Researcher: The target is a phage tail protein from Rhodobacterales: MQIAFQIRADGADITGRVNDRLLGLSVIDEAGAQADRAEITLDNRDMRLALPSGGAVLEIALGYRGALVALGRFVVDEVTGGIGPDTITLHAKAADMLGPIRARKTRAWTDQTLGQIARTIAGEHGLTAKVAASLASVAYPYLAQTAESDLNLLTRLARDLDAVAKPAGGALVVLPRDATESAGGTALPVTPIQRSEITSGRWKITGRGLYGKVTAQWGDRGAGAVQTVTEGDGTPVLALRHRHPTEEAARRAARAALTRNTRAAGQIDLTLGGFRGDLMAGAEIGIAGLLPELDGRWRLTRVTHRLGTTLATSLTAERGTPEMTETETTETGTTEPATTKTETAP

The starting minibinder is: GDELLDKIDRMIELQKAHYKALKARAGESERIAREAERVKKFIKALKKFRKRVKKALKKGKDASQFYLLFKILLRQHGFSNSQVRDALR

Predicted complex (target, then binder):
């Protein structure tokens, strides 16, 4: 099988012009809020490469002759280079294919209900809000949106309430999950990976029960008192950092975190013998032919396709739920958990 | 069945909003004008695909093969892996 690639820049096919200069090409797909990335490293030995203008759009495809896989459109946002050897590297992020509602924002919401937040976001995007009455009055004294799109924010809030948020029919809809029919909807299929496809890797399995107890805080802004809910009765303690709007929300979050913690956790990093353009971060893979503890389902957290002298896909996958939701990212005046000390054993 | 049509409709609504935002700025640069035309073509392709899916579902055909075709359509129009995943979720 012969390795092939295609690169278009602002609509023009530049594959032939870069082919004899290409030192490396990578496309990185990560689960979560981070945008997909691409990097292209070119030999600049004669110092004659023209730097691309800002905002150039690259369309990248990788694979084999007659079977290229389109990997997306990427906007160049940084150009770096080396001297001795002389190189240029283009750094690009996935183009915004869904428009402003998926664009990341940093802002805070104070003294807002879910209904108010949904209406504001819907209005900003030319939609109307349709929020179930049972959810609309949920209060957020303070809610941070940090490098997070409006749609991702609403999806996160809905998940905490066992609800679904989605655009539909000119509206931004937020409904309880049990009011929707998709209990076993069309999830992405589990992609099999056999031992024979794996060139190398490493793995870690952590026993269940990393934490015996989870705490979460709740309370309204300005009350002066932060209330704590507790799930579990052991040690060590995991304290969730987000302050929740109600006792019910805090207890739900704590119970969910404890449930994820009681399952065995693991991480696996694999390099495959070839290109697997069908792998997507966030989807599941099924590993076979390793140790019984390693075989079975894993959720992909990162997929990297790398073209150099060879073309190969690498991946990172995990089991179990991370115990921490996030680290505080900015200079916030948020209260630390009031009870951060290790509790005494019973 | 109807779940796929809902996903296609959701995408059409997002793209219509995107197009409106781009069209308001199309006079600012050729790049923005070109992007607006790309989105317009994509909306047309999505509507055509929706009709095909709806017709097939009325005939009792299984929706599963159309999920693959939707993925291909998205990739053909420049969606990256994470964006295809989000659209199918």
């Amino acid at each position: 099988m012969q390795i092939a690639f295609q690169i278009r820049a602002d609509g023009a096919d530049i594959t032939g012009r870069v082919n004899d200069r290409l030192l490396g090409l990578s496309v990185i797909d990560e689960a979560g809020a981070q945008a997909d990335r691409a990097e292209i490293t070119l030999d600049n030995r004669d110092m004659r490469l023209a730097l691309p203008s800002g905002g150039a759009v690259l369309e990248i495809a990788l694979g084999y002759r007659g079977a290229l896989v389109a990997l997306g459109r990427f906007v160049v946002d940084e150009v770096t280079g080396g001297i001795g050897p002389d190189t240029i590297t283009l750094h690009a992020k996935a183009a915004d294919m869904l428009g402003p509602i998926r664009a990341r924002k940093t802002r805070a919401w104070t003294d807002q209900t879910l209904g108010q937040i949904a209406r504001t976001i819907a209005g900003e995007h030319g939609l109307t809000a349709k929020v179930a009455a049972s959810l609309a009055s949920v209060a957020y004294p303070y809610l941070a949106q940090t490098a997070e799109s409006d749609l991702n924010l609403l999806t996160r809030l809905a998940r905490d309430l066992d609800a679904v948020a989605k655009p539909a029919g000119g509206a931004l809809v937020v409904l309880p999950r049990d009011a929707t029919e998709s209990a076993g909807g069309t999830a992405l299929p589990v992609t099999p990976i056999q031992r024979s496809e794996i060139t190398s890797g490493r793995w870690k399995i952590t026993g269940r029960g990393l934490y015996g107890k989870v705490t979460a805080q709740w309370g309204d802004r300005g009350a002066g008192a932060v209330q704590t809910v507790t799930e579990g009765d052991g040690t060590p303690v995991l304290a969730l950092r987000h302050r929740h709007p109600t006792e019910e929300a805090a207890r739900r979050a704590a119970r969910a975190a404890l449930t994820r913690n009681t399952r065995a956790a693991g991480q696996i990093d694999l390099t495959l013998g070839g290109f697997r353009g069908d792998l997507m971060a966030g989807a599941e893979i099924g590993i076979a032919g390793l140790l019984p503890e390693l075989d079975g389902r894993w959720r992909l957290t990162r997929v990297t396709h790398r073209l150099g002298t060879t073309l190969a896909t690498s991946l990172t996958a995990e089991r179990g739920t991370p115990e921490m939701t996030e680290t505080e990212t900015t200079e916030t005046g948020t209260t630390e958990p009031a009870t951060t000390k290790t509790e005494t054993a019973p | 069945g109807d779940e796929l049509l809902d996903k296609i409709d959701r995408m059409i609504e997002l793209q219509k909003a995107h197009y409106k935002a781009l069209k308001a700025r199309a006079g600012e640069s050729e790049r923005i004008a070109r992007e607006a035309e790309r989105v317009k073509k994509f909306i047309k392709a999505l509507k055509k695909f929706r009709k095909r899916v709806k017709k097939a579902l009325k005939k009792g055909k299984d929706a599963s093969q159309f999920y693959l075709l939707f993925k291909i359509l998205l990739r053909q129009h420049g969606f990256s892996n994470s964006q295809v995943r989000d659209a199918l979720r």

Modeller: All structures and outcomes here are computed predictions, plausible but unverified by measurement.

Researcher: Is binding lost with the binder edits Q15F/R38E?

Modeller: Yes, predicted binding declines. In helix 1, Q15 hydrogen-bonds to the backbone of target M97, which phenylalanine's side chain cannot do. In helix 2, R38 rests against target M97 and the like-charged R73. Reversing that charge looks attractive, but the variant has no reliable pose, and neither edit can be blamed alone.

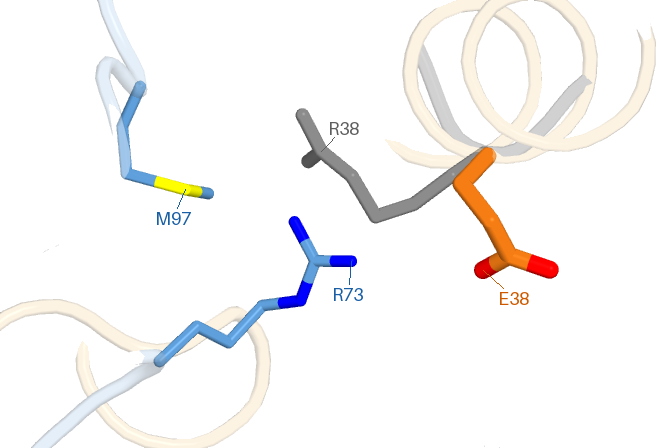
R38E overlaid on the earlier pose near target R73 and M97, with the old side chain gray, the new orange and target residues blue. Throughout, dashed lines are the polar contacts of just the one model drawn; the text follows the consensus of the predictions, so the two can differ.

Researcher: How does Q83E compare with the baseline, still the starting design?

Modeller: It probably underperforms. Q83, in helix 4, hydrogen-bonds to the backbone of target A95 and leans on target M97. The variant's placement is uncertain, but glutamate may suffer from losing the amide donor and bringing charge beside a methionine.

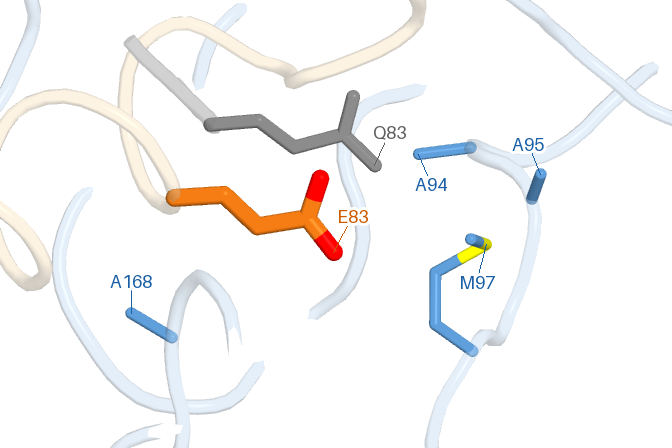
Q83E with target A95 and M97.

Researcher: Sort F79I/N81K/Q83F: stronger binder, weaker binder or no change?

Modeller: Weaker binder, by prediction. Loop residue F79 lies against target M97 and L98, while N81 in helix 4 meets target D29 and M280 and hydrogen-bonds to the L279 backbone. The edits remove F79's ring and the amides of N81 and Q83, and no dependable pose shows which loss matters.

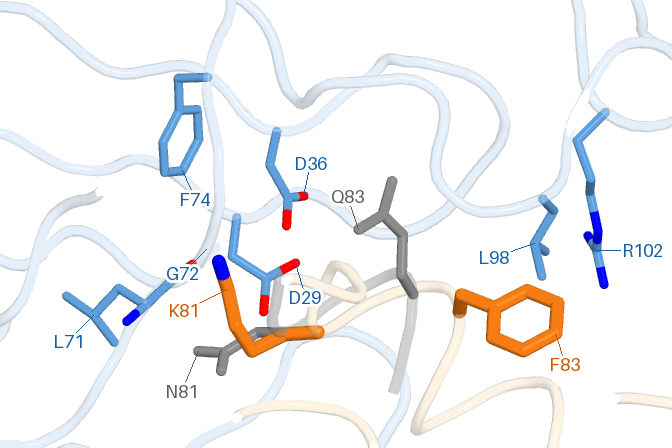
N81K/Q83F overlaid on the earlier pose near target D29, D36 and L98.

Researcher: Does D2S/L14I show enhanced affinity over the baseline?

Modeller: Yes, predicted affinity is enhanced, and this becomes the baseline. Both edits lie in helix 1, where position 2 makes no lasting contact either way. L14 only grazes target L98, whereas I14 settles against target L98 and I101. Binder H18 also reaches target L98, and binder N81 gains a hydrogen bond to target D29. Isoleucine's branching may fit this hydrophobic patch better, though D2S could contribute.

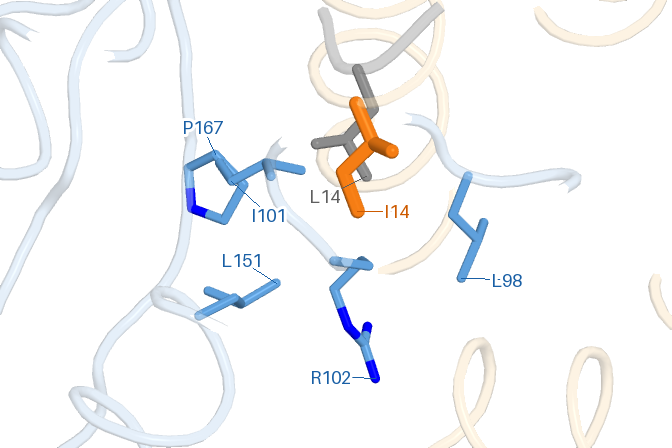
L14I with target L98 and I101.

Researcher: Does E35W/S80N bind the target more tightly than this baseline?

Modeller: No, modelled binding is far weaker. E35 in helix 2 forms a salt bridge with target R73, and loop residue S80 hydrogen-bonds to target D36. Tryptophan removes the charge and asparagine may crowd the loop, but the variant cannot be placed well enough to tell.

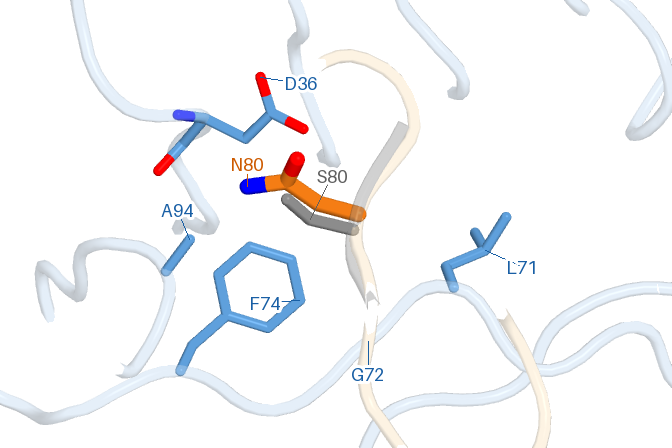
S80N overlaid on the earlier pose near target D36.

Researcher: Would you call the result of R75V a stronger or weaker binder?

Modeller: Much weaker, as computed. R75 in helix 3 touches target V69 and hydrogen-bonds to the backbone of target G277. No clear pose emerges with valine, which plausibly fares poorly because it lacks both reach and a donor group.

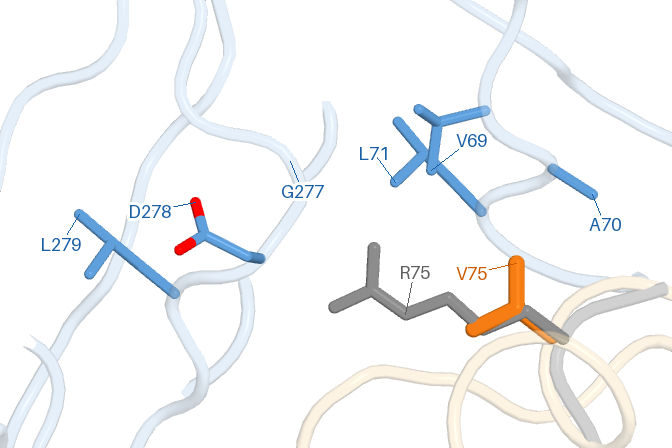
R75V overlaid on the earlier pose near target V69 and G277.

Researcher: Is binding lost with H18L?

Modeller: Yes, it is expected to decline. H18 in helix 1 sits against target L98 and G99. A flat, polar ring may suit that spot better than leucine, although the variant's uncertain pose leaves the cause open.

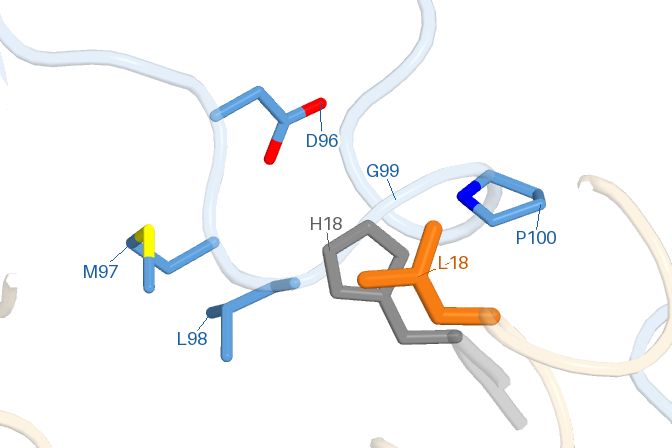
H18L with target L98 and G99.

Researcher: Evaluate E3M/R31H against the baseline.

Modeller: It probably underperforms by a wide margin. E3 in helix 1 merely brushes target G185 and T186. R31 in helix 2 forms a salt bridge with target D10 and hydrogen-bonds to the target's G55 backbone. Shorter, mostly neutral histidine would struggle to replace it, but the edits come together and yield no trustworthy pose.

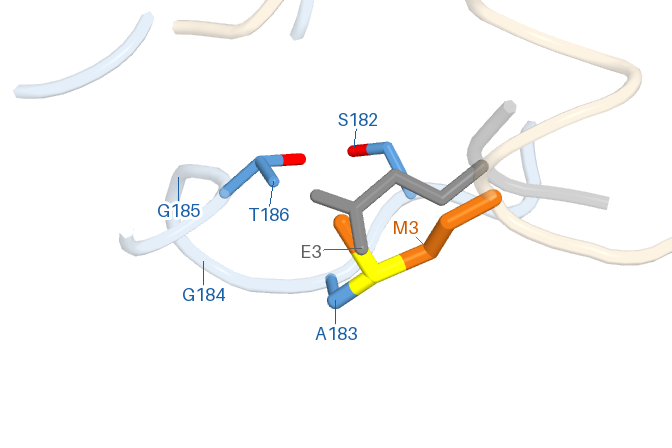
E3M with target G185 and T186.

Researcher: Where does D6Q/R10I/Q83W belong: stronger, weaker or unchanged?

Modeller: It is predicted to be a far weaker binder. In helix 1, D6 pairs with the oppositely charged target K166, and R10 touches target P167. Losing that salt bridge could hurt, as could replacing Q83's amide with a bulky ring. The new contacts are unresolved.

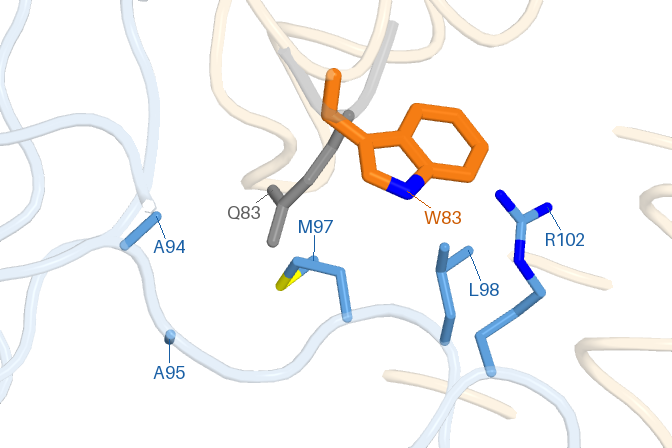
Q83W overlaid on the earlier pose near target A95 and M97.

Researcher: Does K7Y/I14L/Q83S enhance affinity?

Modeller: No, computed affinity is greatly diminished. K7 in helix 1 only skims target T186. I14L reverses an earlier edit beside target L98 and I101, and serine may be too short to keep Q83's bond to target A95. Without a settled pose, these effects cannot be separated.

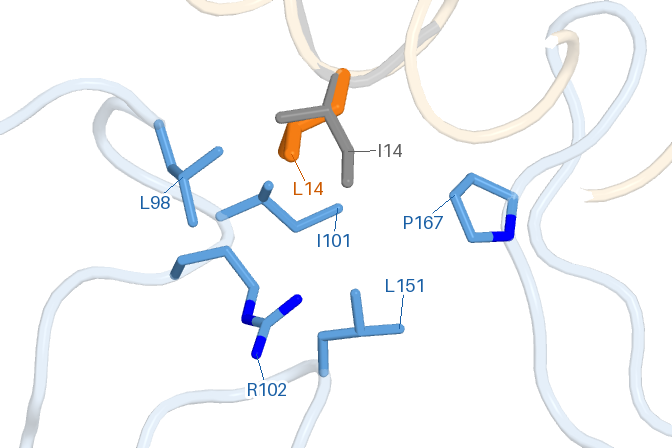
I14L overlaid on the earlier pose near target L98 and I101.

Researcher: Does A17I bind more tightly than the baseline, still D2S/L14I?

Modeller: Yes, it is predicted to bind more tightly, and the edit is kept. A17 in helix 1 has no persistent contact, while isoleucine reaches target I101 and L127, apparently filling hydrophobic space. Elsewhere, binder E13 gains a hydrogen bond to the target's G169 backbone, I14 meets target L151, and R85 forms a salt bridge with target D29.

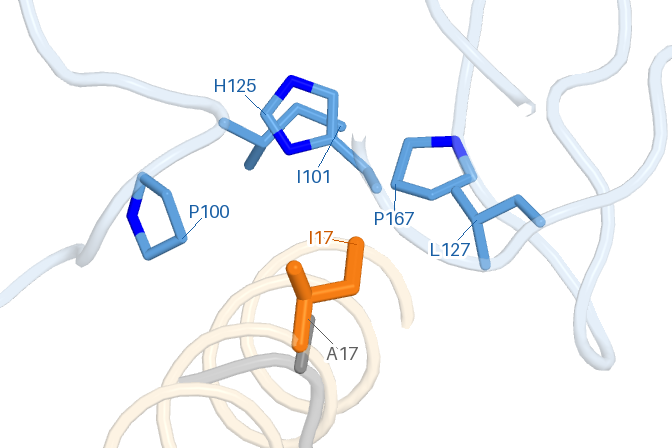
A17I with target I101 and L127.

Researcher: If R10E/A21S/R85W were added, would you call the binder stronger or weaker?

Modeller: Far stronger, by prediction, making this the baseline. R10 by now hardly reaches target P167, whereas E10 forms a salt bridge with target K130. Also in helix 1, A21 rests on target P100, while S21 just grazes target G126. In helix 4, W85 gives up arginine's salt bridge to target D29 and its contacts with target A281. It keeps target L188, spreads over M280, G282 and A283, and hydrogen-bonds to the G282 backbone.

The binder also shifts: E3 gains hydrogen bonds to target G184 and T186, D6 leaves the like-charged target E181, and M11 and E13 lose contact with target L98 and P167, respectively. Charge pairing and broad ring packing may both help, but this step isolates neither.

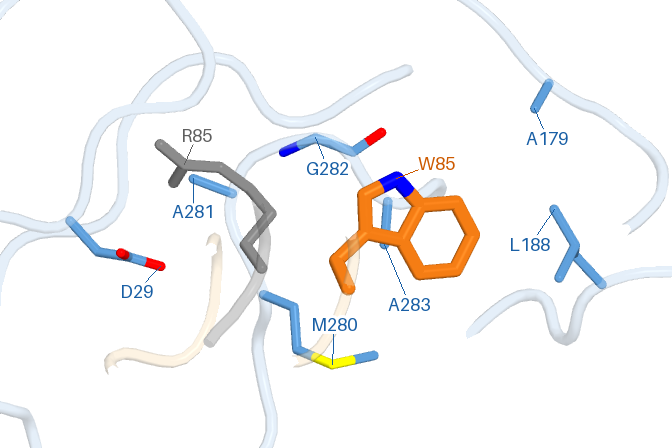
R85W with target L188, M280, G282 and A283.

Researcher: Is binding lost with W85K?

Modeller: Yes, predicted binding falls sharply. Lysine covers much the same patch but lacks the hydrogen bond to target G282. Binder E3 also loses its bonds to target S182 and G184, although binder R89 now touches S182. A flexible, charged chain seems a poor substitute for the rigid indole ring.

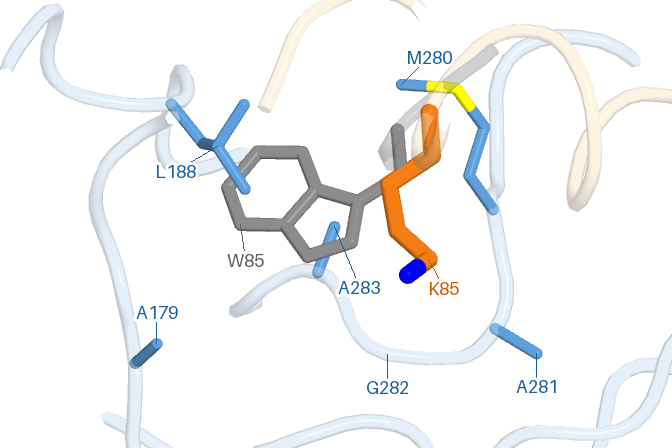
W85K with target L188, M280 and G282.

Researcher: Evaluate W85M/D86E against the baseline.

Modeller: It probably underperforms badly. Methionine retains tryptophan's packing partners but not its hydrogen bond. Next along helix 4, D86 forms a salt bridge with target K166, bonds through its backbone to target K130 and nestles against target V173 and L175. The longer E86 keeps only glancing contacts. Binder A87 and R89 lose hydrogen bonds to target K130 and P176, and new ones from binder S82 and R89 apparently fail to compensate. Either edit could be responsible.

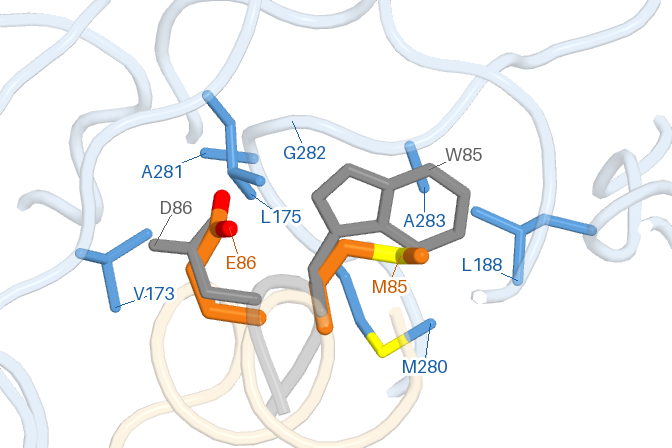
W85M/D86E with target V173, L175, L188 and G282.

Researcher: Which design is best overall?

Modeller: The one carrying D2S/R10E/L14I/A17I/A21S/R85W, which has a confidently modelled interface and is predicted to bind far better than the start: GSELLDKIDEMIEIQKIHYKSLKARAGESERIAREAERVKKFIKALKKFRKRVKKALKKGKDASQFYLLFKILLRQHGFSNSQVWDALR

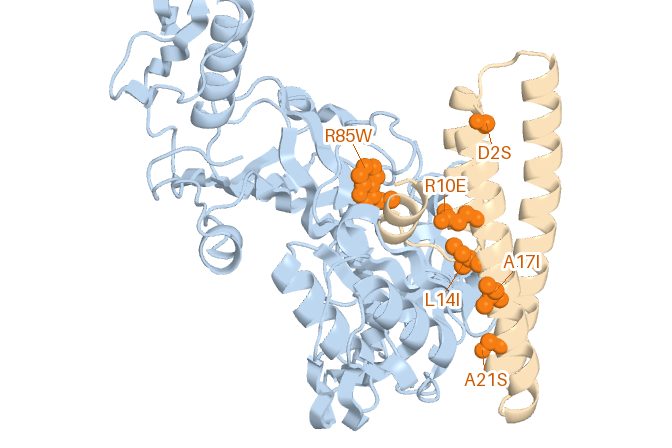
The final complex, with the target pale blue, the binder pale orange and side chains that differ from the start as orange spheres.

Researcher: What does this target want from a binder?

Modeller: The predictions favor a large aromatic hydrogen-bond donor at binder position 85, against target L188, M280 and G282. They also favor acidic E10 and D86 facing target K130 and K166, though neither is tested alone. Isoleucine is favored at 17 and probably at 14, but both enter before the pose shifts, after which I14 lies against target T128, G170 and A171.

The best model also pairs binder R31 and R34 with target D10, and E35 with target R73. Polar binder residues supply hydrogen bonds: E3 to target S182 and T186, S80 to target D36, S82 to target D29, Q83 to target D96, and Q15, H18 and N81 to the target backbone.

The single edits to avoid are Q83E, H18L and especially R75V in the earlier pose, and W85K in the final one. Every variant replacing Q83 fares worse, so the predictions favor keeping that neutral amide.